Student: The target is large ribosomal subunit protein uL18 from Liberibacter: MATKKKVLARRISRIRRHLKSVSRGRLRLSVCRSSKHIYGQIIDDSIGHTLVSASSLNEPLRSSLKTGANIVAATAVGNLLVERAVKVGVKSVYFDRGKHLYCGRIAALADAVRKGGVSF

The starting antibody Fv, numbered sequentially along each chain, is: VH: QITLKESGPTLVKPTQTLTLTCTVSGFSLAIFYVNWIRQPPGKALEWLGVIGLEGFTDYNAAFMSRLTITKDNSKNQVVLTMNNMDPVDTATYYCARDNLASHWLSFDYWGQGTLVTVSS VL: DIQMTQSPSSLSASVGDRVTITCKASQDISDDLAWYQQKPGKAPKLLIYDASKRHTGVPDRFSGSGYGTDFTFTISSLQPEDIATYFCQQYSNYPSTFGQGTKLEIK

This is the structural model for those sequences.
Amino acid sequence: MATKKKVLARRISRIRRHLKSVSRGRLRLSVCRSSKHIYGQIIDDSIGHTLVSASSLNEPLRSSLKTGANIVAATAVGNLLVERAVKVGVKSVYFDRGKHLYCGRIAALADAVRKGGVSF
Amino acid sequence: QITLKESGPTLVKPTQTLTLTCTVSGFSLAIFYVNWIRQPPGKALEWLGVIGLEGFTDYNAAFMSRLTITKDNSKNQVVLTMNNMDPVDTATYYCARDNLASHWLSFDYWGQGTLVTVSS
Amino acid sequence: DIQMTQSPSSLSASVGDRVTITCKASQDISDDLAWYQQKPGKAPKLLIYDASKRHTGVPDRFSGSGYGTDFTFTISSLQPEDIATYFCQQYSNYPSTFGQGTKLEIK
């Protein structure tokens, strides 16, 4: 069993890494899609943690969307992602579209994030 | 069938608080942003503000000290509250949802509007 | 705030005529412009978004064009049911702003 001191040290370390990442302002927007779904995350690569995420597979969007395969779903995921990002102090990111072209659902998600106030 | 409908008082006295309710049907407030727009008689439409998915709001700077937009997803309701009404606030008030087929925020469905008159 | 200057403020045309309405933005809004139709006592209807894309179910006699600051809305052959007020909206920057509207009448 971990001692109370070890548990506290892990918690403090995570808090310090989180605060450091949001104060630096350089994070990675990672976007990917499948035939049925679209995903977005904002990742702090310096600590290997996802700060915020949204997807068409997860609530609240999963039960509200008819499909994850269209522009509407991509924009909704982007809108949710950017709201969550701004709430934790994300201001700018590096865009990582992976192997996907900047068009279609990828562009719709990214454009919603940019419109919502995260620069890249 | 997508609908939005504004309801509330049609006559308000100066200094009173206006409360308008937008009741939506055919879409989810978990997916779509809803906006409030007004039109004073003989003048152009004025965007008042928007409510997002998880607590995001943004308001026109000209009105922001007097405006609050809230919502209840389970009731399909978006509520506009505008304090300290003045005769110049006489207008038709609309709610409208964001067009998610666009990368940017046009409004694809509007309510029919409700005329609010502010007079003694 | 971005001002939208719409012209004309009203116009009268015959059935079958080509009708053109313009909006000019006070600064570059790229293609972030929409056109709406509103009949008296009715909800506004989105016709055109992103300057040139027709919304679902909009007849192809309605079209839009433009980029930057100068935008045009066209009805290629006016129909009697097109009596309405038409207005533009920019959504490039908050606050979103609107043209003052064009009242279109037949005859």

Tutor: All structures and outcomes here come from computational predictions of the interface, not from measurements.

Student: VH L100 rests against target V72, T75 and A76, with a backbone hydrogen bond to T75. Would you expect VH L100→I to destabilise the complex?

Tutor: Yes, it is likely greatly destabilised. Isoleucine keeps those neighbours and VH H103 gains contact with target K115, but the hydrogen bond disappears. Branching next to the backbone may distort the loop.

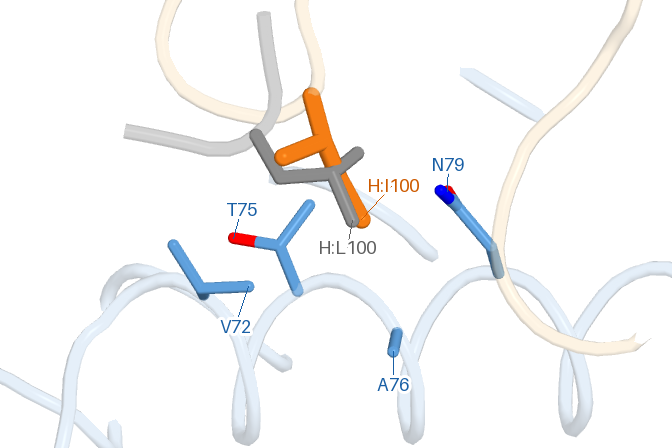
VH L100→I beside target V72, T75, A76 and N79, with the old side chain gray, the new orange and target residues blue. Throughout, dashed lines are the polar contacts of just the one model drawn; the text goes by what most predictions agree on, which may be fewer bonds.

Student: VH W104 lies against target K115, and VL S92 makes a backbone hydrogen bond to it. True or false: with VH W104→F/VL S92→D, the antibody no longer binds as well as the running best.

Tutor: True, it is predicted to bind far less well. No reliable placement emerges, so contacts cannot show which replacement is responsible.

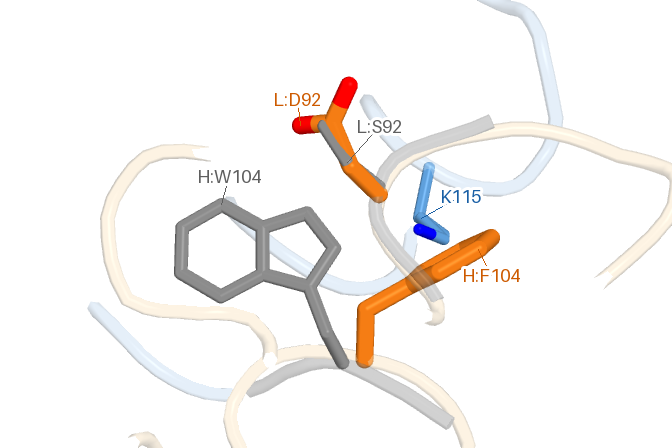
VH W104→F/VL S92→D laid onto the earlier pose, near target K115.

Student: VH S28 hydrogen-bonds to target S64. Does VH S28→D raise, lower or preserve binding?

Tutor: It sharply lowers predicted binding. A negative charge may be unwelcome here, but the pose is too uncertain to tell.

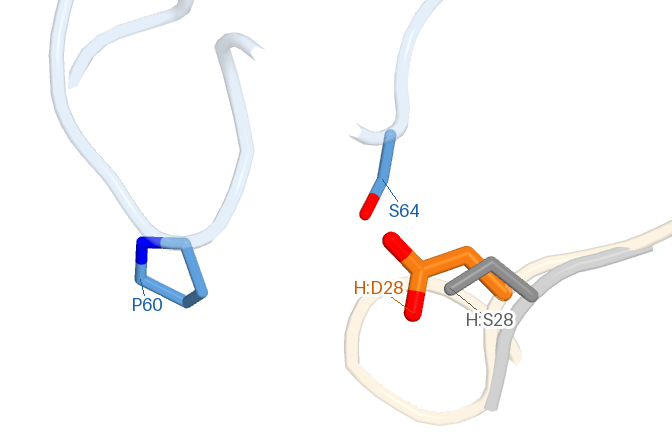
VH S28→D laid onto the earlier pose, near target P60 and S64.

Student: VH D58 has no consistent target contact, while VH H103 touches target A108 and D111, hydrogen-bonding to the latter. Does VH D58→V/VH H103→P lose affinity?

Tutor: No, it gains predicted affinity and becomes the running best. Proline sits against target D111 and A112, although the VH S28 bond to target S64 and the VH L53 contact with target N79 drop out. The compact ring may fit the helix and stiffen CDR-H3. Valine makes no steady contact, but could contribute indirectly.

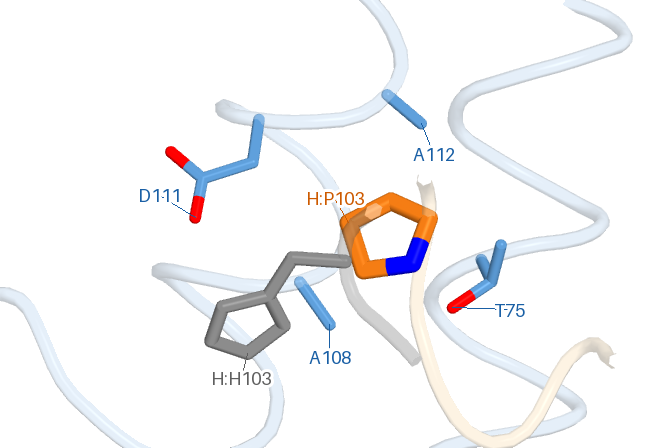
VH H103→P beside target T75, A108, D111 and A112.

Student: With that proline against target D111 and A112, should VH P103→M be considered a downgrade?

Tutor: Yes, a predicted downgrade. Methionine gives up both contacts for target K115. Its long, flexible chain probably fits this patch less snugly.

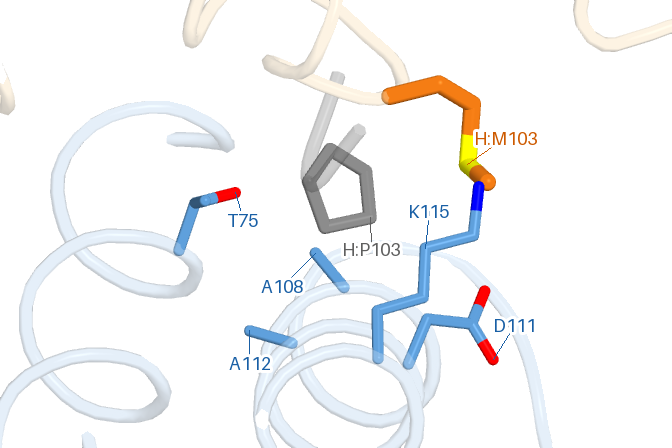
VH P103→M near target D111, A112 and K115.

Student: VH L53 touches target L80 and E83, with a backbone hydrogen bond to E83, and VL N93 grazes target K115. Is VH L53→S/VL N93→Y predicted to be the better binder?

Tutor: No, predicted worse. Serine keeps only the backbone bond, and tyrosine finds no steady partner. VH F56 gains contact with target V86 and a backbone bond to E83. Losing the hydrophobic contact with target L80 may outweigh these gains, though neither replacement is tested alone.

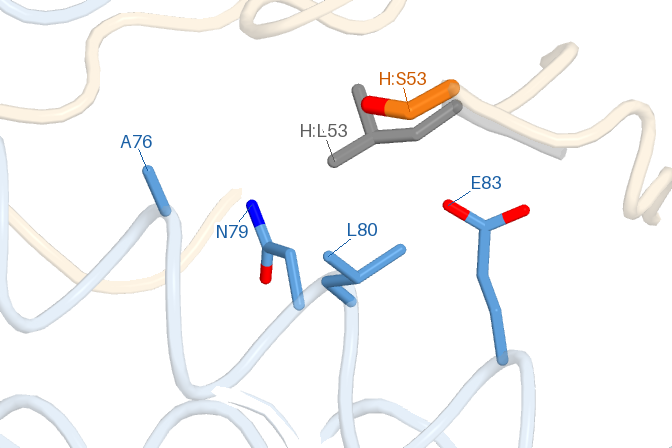
VH L53→S beside target A76, N79, L80 and E83.

Student: VH G52 just brushes target E83, as VL D32 does target K115. Would you expect VH G52→L/VL D32→Y to destabilise the complex?

Tutor: Yes, it is likely severely destabilised. Both new side chains press against those neighbours, and some contacts appear elsewhere. However, VH Y33 and VH L53 stop packing against target E83, and the tyrosine's hydrogen bond to it breaks. The added leucine may crowd them out.

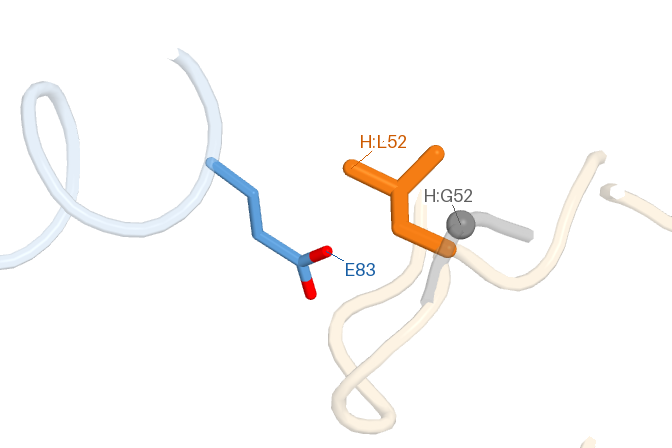
VH G52→L beside target E83.

Student: VH E54 touches target L80, makes a backbone hydrogen bond to E83 and forms a salt bridge with R84. VH P103 meets target D111 and A112. True or false: with VH E54→V/VH P103→Y, binding falls below that of the running best.

Tutor: True, modelled binding is much weaker. Valine touches target L80 and E83 and keeps the backbone bond, but cannot pair with R84. Tyrosine contacts target T75 and hydrogen-bonds to D111. The lost charge pair, the lost proline or both could be responsible.

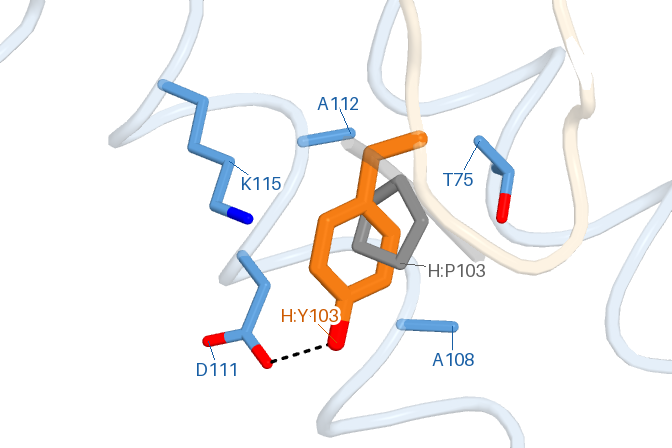
VH P103→Y near target T75, D111 and A112.

Student: VH F32 has no steady target contact, and VH A101 skims target I71 and V72. Indicate whether VH F32→Y/VH A101→E raises, lowers or preserves binding.

Tutor: It raises predicted binding, and both replacements are carried forward. Glutamate settles against target V72, which tyrosine lightly touches. Glutamate's methylene groups may cover that hydrophobic side chain better than alanine can, but the two contributions cannot be separated.

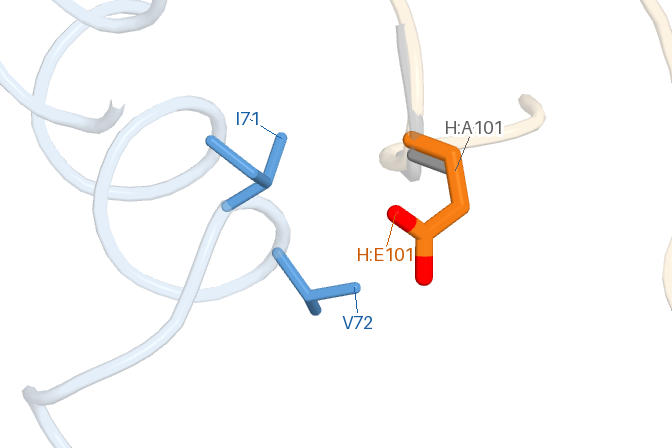
VH A101→E beside target I71 and V72.

Student: VH P103 still meets target D111 and A112, and VH W104 target K115. Does VH P103→M/VH W104→F lose affinity?

Tutor: Yes, predicted affinity is lost. Methionine touches target D111 and K115, and phenylalanine target A112 and K115. The same residues stay covered, so proline's rigidity or tryptophan's broader ring may be what is missing.

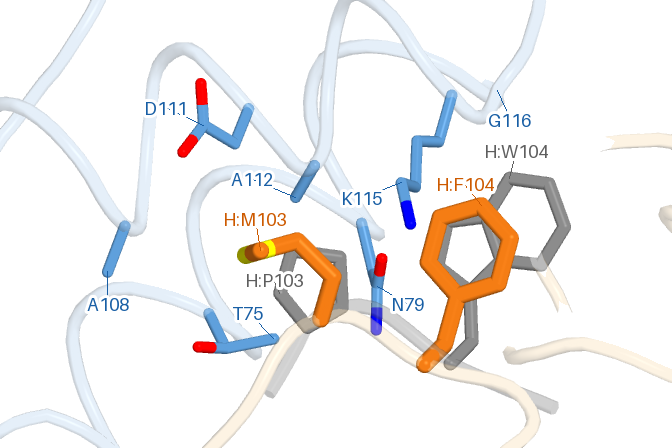
VH P103→M/VH W104→F near target D111, A112 and K115.

Student: VH G55 only grazes target E83. Should VH G55→N be considered a downgrade from the running best?

Tutor: No, it is predicted to be essentially a lateral move, and glycine stays. Asparagine makes no lasting target contact, which probably explains the indifference.

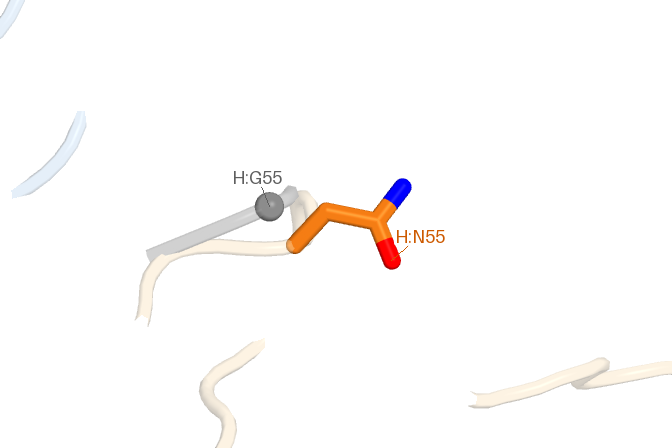
VH G55→N, with the old binder laid onto the new pose and no target residue close enough to draw.

Student: VH L105 has no consistent contact with the target. Is VH L105→R predicted to be the better binder?

Tutor: Yes, predicted better, and it becomes the running best. Arginine hydrogen-bonds to target N79 and lies against K115. Its length and polar tip probably reach partners that leucine cannot, and here a single replacement earns the credit.

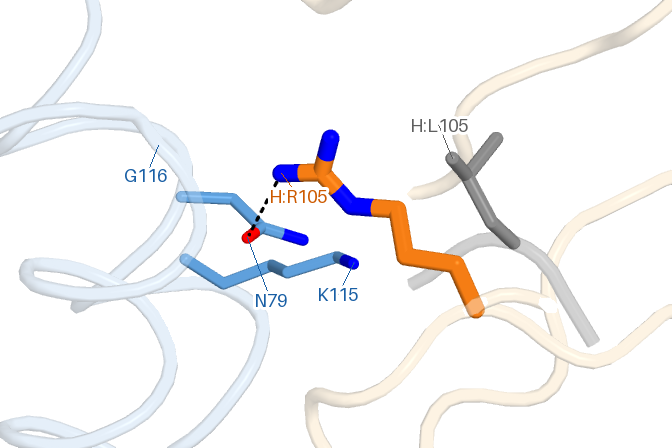
VH L105→R beside target N79, K115 and G116.

Student: VH Y32 lightly touches target V72, and VH G52 target E83. Would you expect VH Y32→P/VH G52→L to destabilise the complex?

Tutor: Yes, it is likely strongly destabilised. Proline makes no steady contact, and leucine presses on target E83. VH Y33 again loses its hold on that glutamate, VH L53 shifts its packing from it to target P60 and L61, and VH E54 brings a like charge close to it. The repeated disruption suggests crowding by leucine, though proline may also distort CDR-H1.

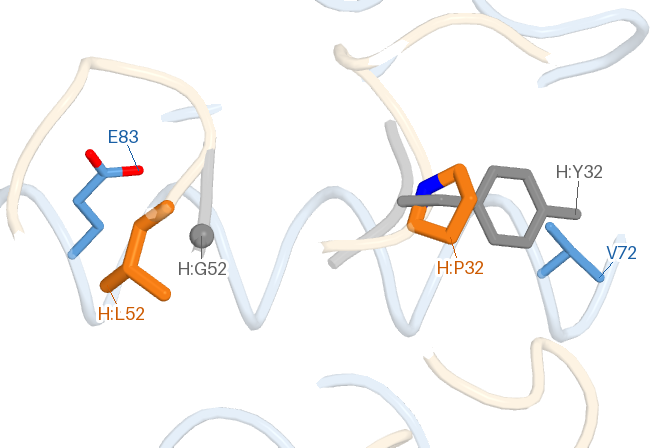
VH Y32→P/VH G52→L near target V72 and E83.

Student: VL S92 makes a backbone hydrogen bond to target K115. True or false: with VL S92→Y, the antibody no longer binds as well.

Tutor: False; it is predicted to bind about as well, and serine stays. Tyrosine keeps the bond, presumably because a backbone interaction depends little on this side chain.

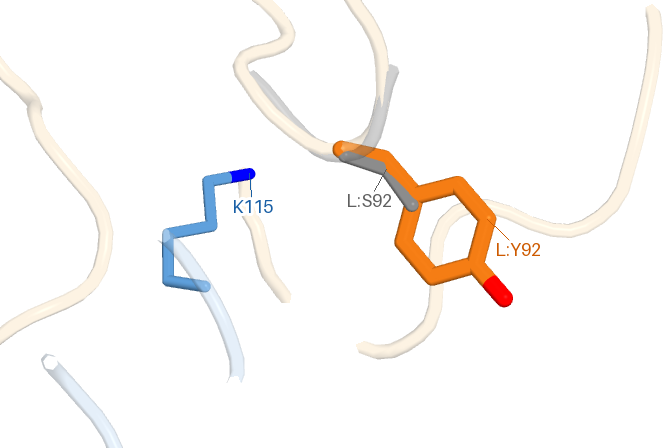
VL S92→Y beside target K115.

Student: Which design is best overall?

Tutor: The one carrying VH F32→Y/VH D58→V/VH A101→E/VH H103→P/VH L105→R. It has a confidently modelled interface and is predicted to bind far better than the start: VH: QITLKESGPTLVKPTQTLTLTCTVSGFSLAIYYVNWIRQPPGKALEWLGVIGLEGFTVYNAAFMSRLTITKDNSKNQVVLTMNNMDPVDTATYYCARDNLESPWRSFDYWGQGTLVTVSS VL: DIQMTQSPSSLSASVGDRVTITCKASQDISDDLAWYQQKPGKAPKLLIYDASKRHTGVPDRFSGSGYGTDFTFTISSLQPEDIATYFCQQYSNYPSTFGQGTKLEIK

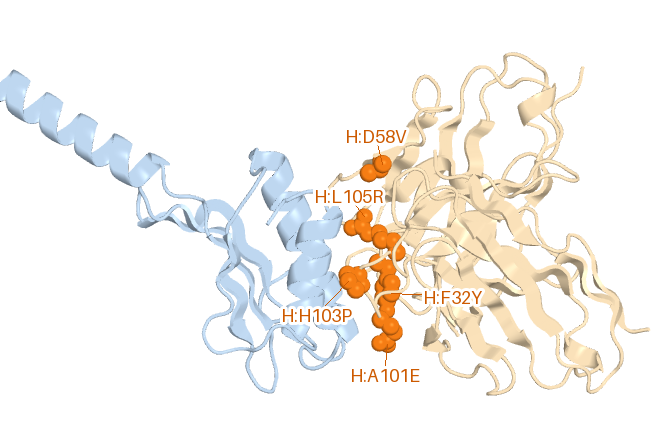
The final complex, with the target pale blue, the binder pale orange and side chains that differ from the start as orange spheres.

Student: What does this target want from a binder?

Tutor: The predictions favour gripping two helical patches. Around target N79, L80, E83 and R84, they favour a hydrogen-bonding aromatic at VH 33, hydrophobic side chains at VH 53 and 56, an acid at VH 54, and glycine at VH 52 to leave room. VH S28 and VH I31 hold the edge near target S64.

Across target V72, T75, D111, A112 and K115, they favour leucine at VH 100, glutamate's reach at VH 101, compact proline at VH 103, tryptophan at VH 104 and a long hydrogen-bond donor at VH 105. VL Y91 and VL S92 add backbone bonds to target K115.

They disfavour isoleucine at VH 100, aspartate at VH 28 and methionine at VH 103. Less certainly, since those replacements come in pairs, they also disfavour adding bulk at VH 52, shrinking VH 53 or 104, and removing the charge at VH 54.